Engineer: A glycine, with no side chain to shield its backbone, sits just past a helix in our target, an Nlp family transcriptional regulator from Pseudomonadota. How does the antibody Fv meet that site?

Target: MDALEITYRLKRLGLTQSGISRQLGVSTSVVGNVIHDRVTAYDIASHIAQLLGEEVSALWPNRYCFKPRGSMAQRKARTAQRPESPPAEASPLPGGEP

Starting Fv: VH: QVQLQESGPGLVKPSETLSLTCTVSGFSDSYYFWHWVRQAPGKGLEWLGVIYSIGLIAYNTPFTSRLTISVDTSKNQFSLKLSSVTAADTAVYYCARIWPGRDAHWGQGTLVTVSS VL: EIVLTQSPDFQSVTPKEKVTITCRASQSVIKYLHWYQQKPDQSPKLLIKHASTLESGIPSRFSGSGSGTDFTLTINSLEAEDAATYYCQQGLDLLWTFGQGTKLEIK

Predicted complex (target, then binder):
């Protein structure tokens, strides 16, 4: 799923990247990098997939699809294409409201 | 396989509160998207609201003043309360776990009649 | 609110015929349109998710198509057990809506 569609769907829930960064206690840039498929951060990716009611592999099929037979070769290939960024600082987790 | 079962009184008096519980079994996931949907006799499906495991709760607009959805994770139960009921609230009430990118599981439904 | 309008409201059909049901959204739902089947005195059953993805265990005679505002459920070679009411449902935003339903009866 492209990053514009992911961002739009989150917006339909009343959520922004900064709102998600506060929920997870990480920087907004880390959330943006996960959405744009630039870094591997499974906990952040899983949280976003939950918010959207999707599988993580449906959102980022080339990054998180190795689970059944995951290997060092698959992880190495992804790292070579995309340098990892360190996690951002923690911020408070917001409650979602309609 | 996930199974859902609605329970509660089948008859409720006008102006009182309709209260239903959904008991969930056979789940394997720590995430939940619990919905309440109703269907008046001979009519279509009407979405009432949802509770997400992350604390998001949403209600259909006509019900925001009367509807409460809550969860008791220790009992694997989630509940619906609809206050100030009228005959128009007579329906089959369904609880459901719906994860659109993955699967959907519905309870059998329970008829609630609002009558004097 | 995203309003979903189905067509037709009712259709009487002969076994082995092709059946087409349409759903129009009042605004784009992209691909986040789902189809449910409900037989008399039963709970709804998910048939098609994300406009065109067949749910596990659903016969291949069912298919879905469309994007944006116009969607179609197709039943190729109808079987007697397909007599039911069919609903589209949008899951784009937090406030979900259903179409009014399409009742199929077998001649």

Analyst: Every structure and binding effect here is a computed estimate, plausible but unmeasured. Binder residues carry HC or LC for heavy or light chain, the rest are the target's, and numbering runs sequentially along each chain. HC covers that glycine, Gly53, and its neighbours, while LC mainly meets the helix bearing Glu5, Tyr8, Arg9 and Arg12.

Engineer: What does LC Leu92→Gln do? The leucine lies against Tyr8 and Arg12.

Analyst: It is predicted to be severely damaging. No reliable pose emerges, perhaps because a polar amide poorly replaces hydrocarbon against the tyrosine ring and arginine stem.

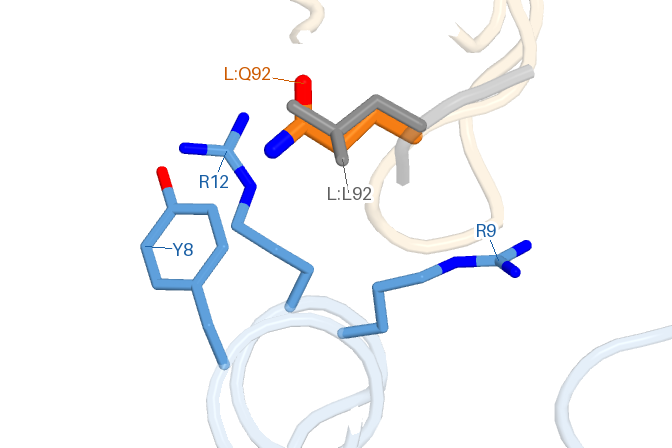
LC Leu92→Gln, old side chain gray and new orange, with target Tyr8, Arg9 and Arg12 in blue. Only one of the repeated predictions is pictured each time, with dashes for its possible hydrogen bonds; some don't hold up in repeat predictions, and the text doesn't count them.

Engineer: And HC Trp99→Phe/Gly101→Ala, in CDR-H3? The tryptophan touches Gly53, and the HC glycine hydrogen-bonds to it, backbone to backbone.

Analyst: This variant is expected to help and becomes the template, the base for further mutations. HC Phe99 reaches Gln50, Gly53 and Glu54, HC Ala101 keeps the bond and adds Glu54, and HC Tyr52 meets Leu51. The loop may fit more closely, though neither mutation is isolated.

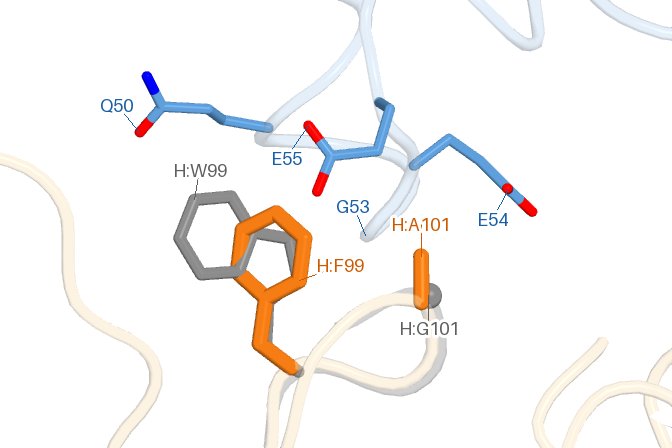
HC Trp99→Phe/Gly101→Ala with target Gln50, Gly53, Glu54 and Glu55.

Engineer: What about HC Tyr31→Leu/LC Tyr32→Asp? The first tyrosine hydrogen-bonds to His47 and touches Gln50; the second bonds to Glu5 and touches Arg9.

Analyst: The prediction is strongly deleterious, leaving the pose uncertain. Aspartate near Glu5 could be repelled, but either change may contribute.

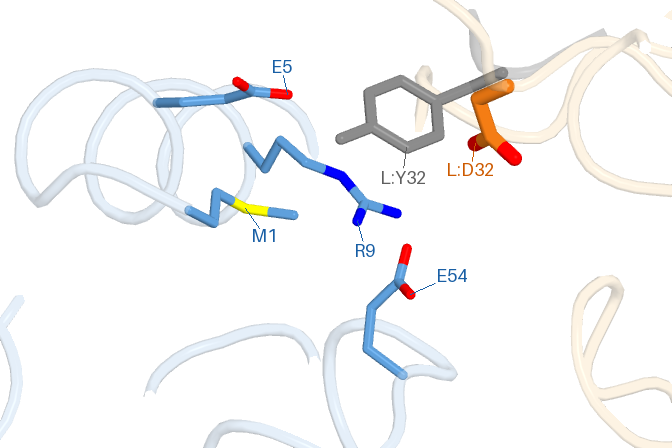
LC Tyr32→Asp with target Glu5, Arg9 and Glu54.

Engineer: LC Ile30→Phe/Asp93→Tyr? These residues supply packing on Tyr8 and a salt bridge to Arg12, respectively.

Analyst: The pair is expected to hurt badly. The Fv has no dependable placement, possibly from losing the charge pair or crowding the helix with rings.

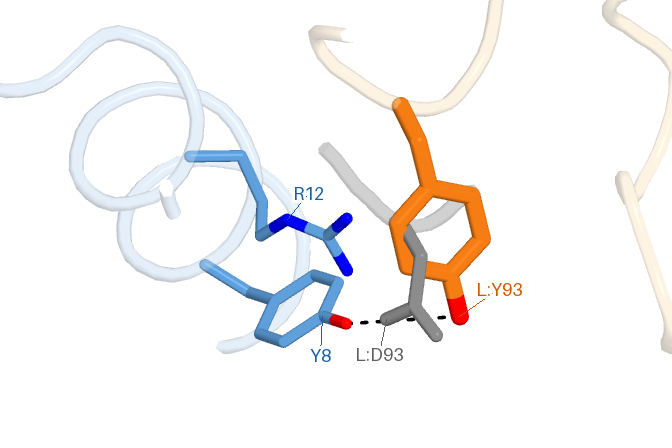
LC Asp93→Tyr with target Tyr8 and Arg12.

Engineer: Consider HC Phe33→Gln/LC Gly91→Asn. The phenylalanine rests on Gln50, and the glycine grazes Arg9.

Analyst: That is predicted to be highly advantageous, and both enter the template. The new side chains only brush the target, but the pose shifts: HC Pro100 meets Gly53 and LC Gln27 hydrogen-bonds to Arg12, while HC Tyr31 leaves His47. The benefit may come from reseating the Fv, since direct contacts don't explain it.

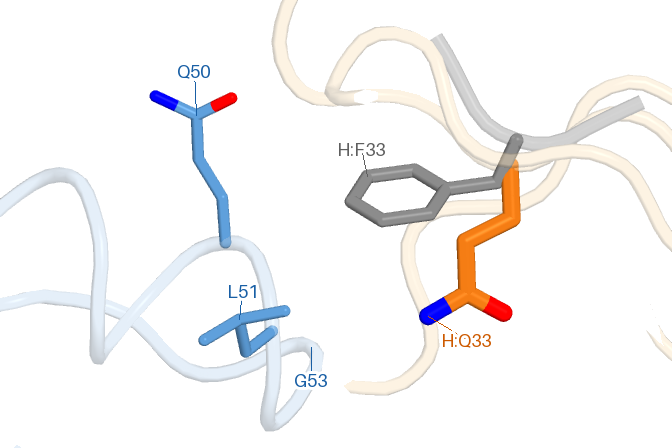
HC Phe33→Gln with target Gln50, Leu51 and Gly53.

Engineer: How does HC Tyr52→Lys/Ile57→Arg fare? The tyrosine covers Leu51, and the isoleucine has no lasting contact.

Analyst: It is predicted to be very damaging. HC Lys52 bonds to the Gln50 and Leu51 backbone, but the Fv moves and HC Ala101 loses its Gly53 bond. New polar contacts apparently cannot repay that loss and the missing ring.

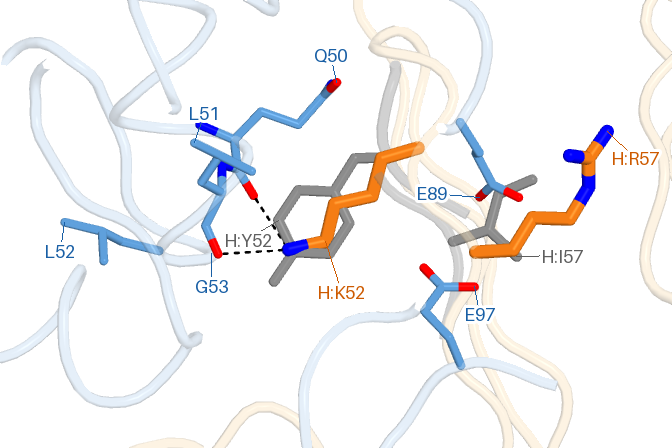
HC Tyr52→Lys/Ile57→Arg with target Gln50, Leu51, Glu89 and Glu97.

Engineer: HC Tyr31→Ala/LC Leu92→Phe? The tyrosine now touches Gln50, and the leucine still meets Tyr8 and Arg12.

Analyst: Together they are expected to hurt greatly. Both positions keep those partners, yet HC Phe99 leaves Gly53 and Glu54, and LC Gln27 releases Arg12. The bulkier LC residue may tilt the Fv, though the alanine could share responsibility.

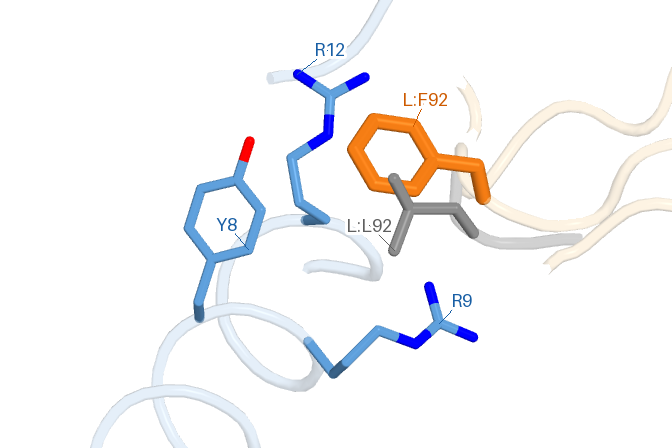
LC Leu92→Phe with target Tyr8, Arg9 and Arg12.

Engineer: Take HC Tyr52→Trp/Arg102→His, altering the Leu51 contact and a salt bridge to Glu55.

Analyst: A strongly deleterious effect is predicted. The tryptophan spreads across Leu13, Leu15 and Leu51, and the histidine's backbone bonds to Gly53. However, the salt bridge and CDR-H3 packing on Glu54 disappear, which probably outweighs the added hydrophobic contact.

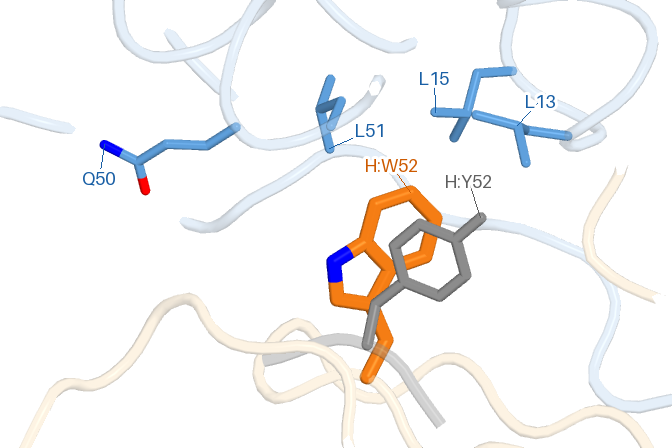
HC Tyr52→Trp with target Leu13, Leu15 and Leu51.

Engineer: And HC Ser53→Val/Phe99→Ser? The serine has no steady partner, while the phenylalanine spans Gly53, Glu54 and Glu55.

Analyst: This is predicted to be highly damaging. Neither replacement holds the target, and HC Arg102 loses its salt bridge. The ring plausibly braces CDR-H3 against the target loop, a job serine is too small for.

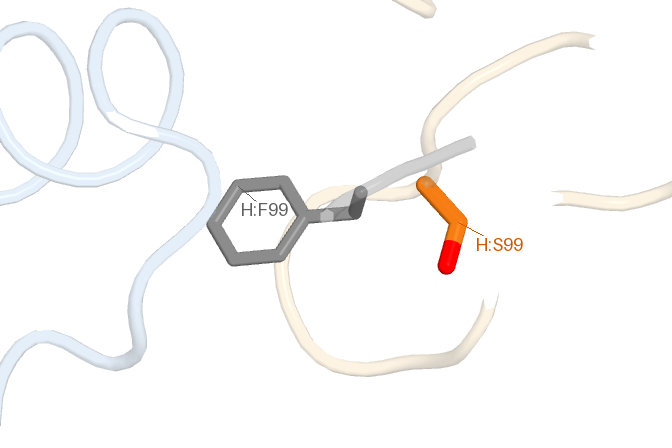
Close-up of HC Phe99→Ser.

Engineer: What of LC Asn91→Asp alone? The asparagine only skims Arg9 and Leu52.

Analyst: It is expected to hurt severely. The aspartate still skims Arg9, but HC Arg102 ends up near that like charge, and HC Phe99 and HC Pro100 leave Gly53. Since the shape hardly changes, the added charge probably disturbs the fit.

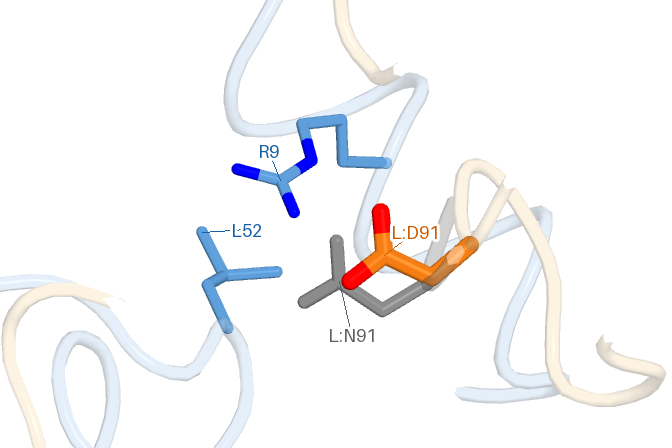
LC Asn91→Asp with target Arg9 and Leu52.

Engineer: HC Tyr31→His/Gln33→His? The tyrosine leans on Gln50; the glutamine brushes Gln50, Leu51 and Gly53.

Analyst: The variant is predicted to be deleterious. HC His31 adds contact with His47, but HC His33 grazes only Gln50, and HC Pro100 slips off Gly53. That slip may be the cost.

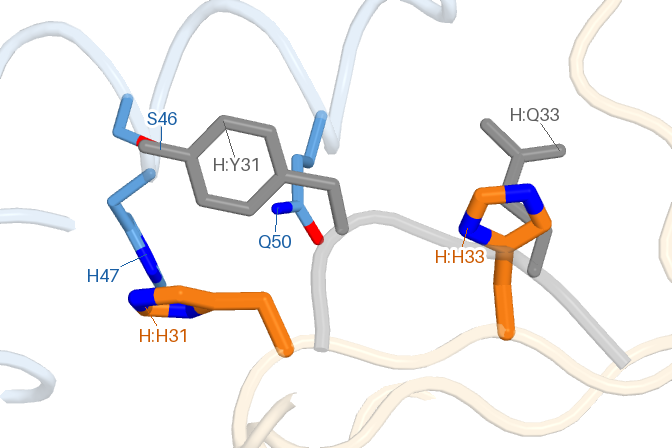
HC Tyr31→His/Gln33→His with target Ser46, His47 and Gln50.

Engineer: How about HC Asp29→Ile, where the aspartate has no stable contact?

Analyst: It is predicted to be neutral, so the template stays. Isoleucine finds no partner either. HC Gln33 gains a bond to the Gln50 backbone as HC Tyr31 leaves that residue, changes that may cancel.

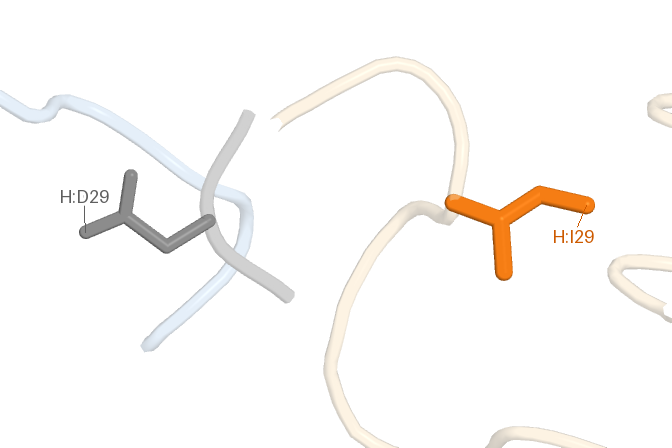
Close-up of HC Asp29→Ile.

Engineer: Then HC Asp29→Tyr/Ile54→Lys? That isoleucine sits against His47, Gln50 and Leu51.

Analyst: The combination is expected to hurt. HC Tyr29 stays unengaged, and HC Lys54 keeps only His47. Lost hydrophobic packing is the likelier cause, given that HC position 29 tolerates isoleucine.

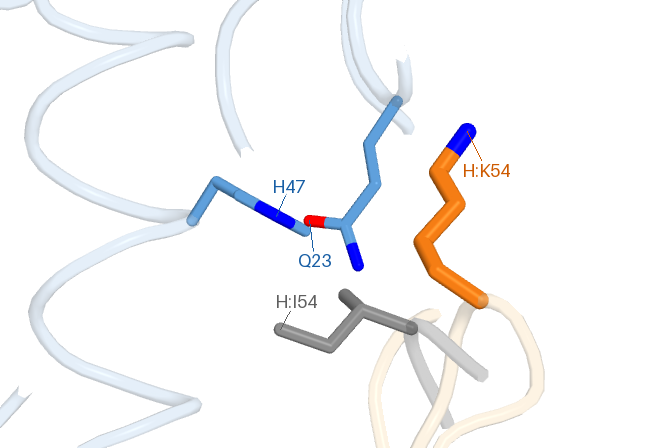
HC Ile54→Lys with target Gln23 and His47.

Engineer: What does HC Tyr31→Ser do, with the ring resting on Gln50?

Analyst: It is predicted to be beneficial and joins the template. Serine still touches Gln50, and in the shifted pose HC Tyr52 hydrogen-bonds to the Leu51 backbone, which may explain the gain. Leucine, alanine and histidine here each come with another mutation, so whether small size suffices is unclear.

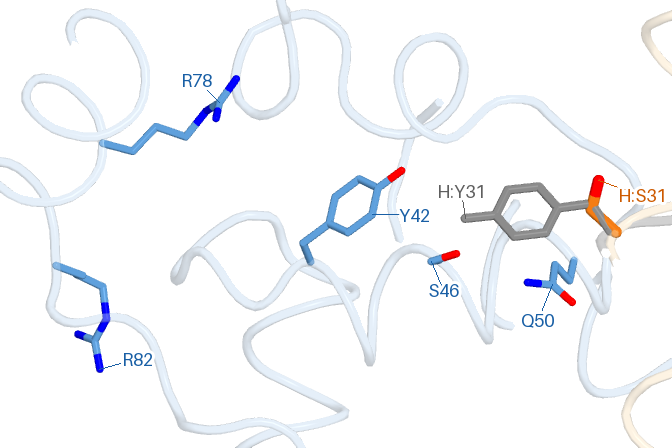
HC Tyr31→Ser with target Tyr42, Ser46 and Gln50.

Engineer: LC Tyr32→Arg? The tyrosine bonds to Glu5 and lies along Arg9.

Analyst: The predicted effect is severely damaging, with no trustworthy pose. Arginine might pair with Glu5, but it removes the ring and brings positive charge beside Arg9, a likely mismatch.

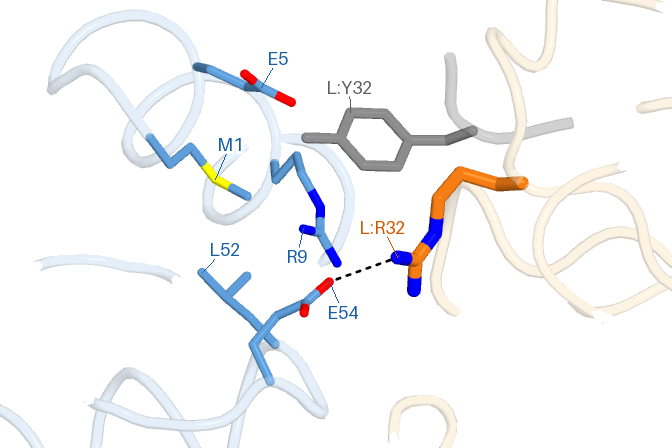
LC Tyr32→Arg with target Glu5, Arg9 and Glu54.

Engineer: And HC Gln33→Tyr/LC Tyr32→Asn? That changes the light touch on Gln50, Leu51 and Gly53, plus the same Glu5 and Arg9 contacts.

Analyst: It is expected to hurt greatly, and the placement is again unresolved. Tyrosine may crowd the HC site, but acidic, basic and neutral replacements of LC Tyr32 all accompany an uncertain pose, suggesting its ring and hydroxyl matter.

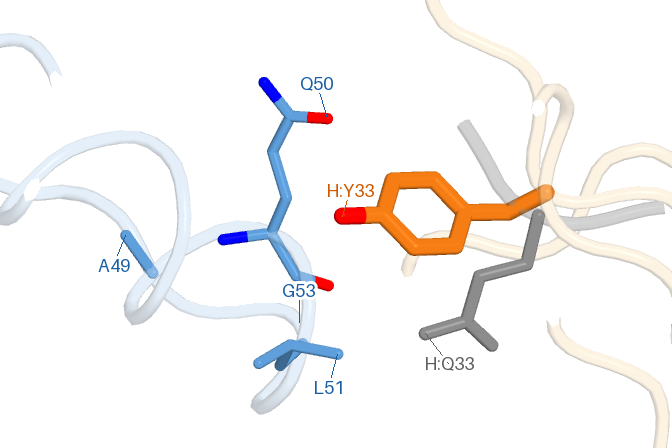
HC Gln33→Tyr with target Gln50, Leu51 and Gly53.

Engineer: Which design ranks highest overall?

Analyst: The one carrying HC Tyr31→Ser/Phe33→Gln/Trp99→Phe/Gly101→Ala and LC Gly91→Asn. The set is predicted to be highly advantageous over the start, with a confidently modelled interface.

Its sequence: VH: QVQLQESGPGLVKPSETLSLTCTVSGFSDSSYQWHWVRQAPGKGLEWLGVIYSIGLIAYNTPFTSRLTISVDTSKNQFSLKLSSVTAADTAVYYCARIFPARDAHWGQGTLVTVSS VL: EIVLTQSPDFQSVTPKEKVTITCRASQSVIKYLHWYQQKPDQSPKLLIKHASTLESGIPSRFSGSGSGTDFTLTINSLEAEDAATYYCQQNLDLLWTFGQGTKLEIK

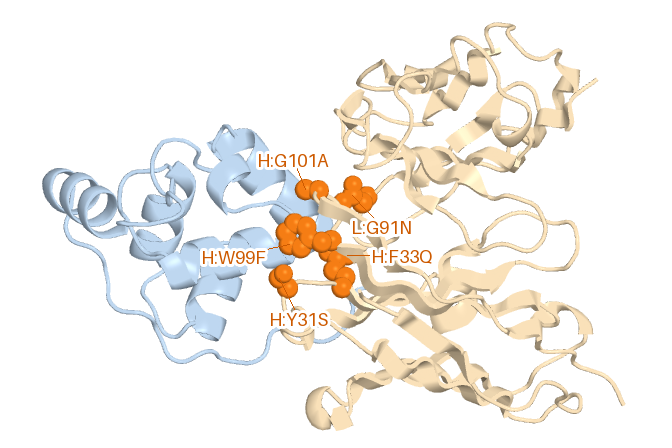
The final complex, target pale blue and binder pale orange, with side chains changed from the start as orange spheres.

Engineer: What does this target want from a binder?

Analyst: At the Gly53 loop, the predictions favor a close-fitting CDR-H3: a ring at HC Phe99, a backbone hydrogen bond from HC Ala101, and positive HC Arg102 opposite Glu55. Around Gln50 and Leu51, they favor aromatic HC Tyr52, hydrophobic HC Ile54 and small HC Ser31. Along the other helix, they prefer LC Tyr32 across Glu5 and Arg9, aliphatic LC Ile30 and LC Leu92 on Tyr8, and acidic LC Asp93 at Arg12. Neutral amides suit the lightly touching HC Gln33 and LC Asn91.

They disfavor charge at LC positions 32 and 91 and polarity at LC position 92. Less certainly, because those mutations come in pairs, they also disfavor lysine on the Leu51 patch and larger rings where side chains already fit.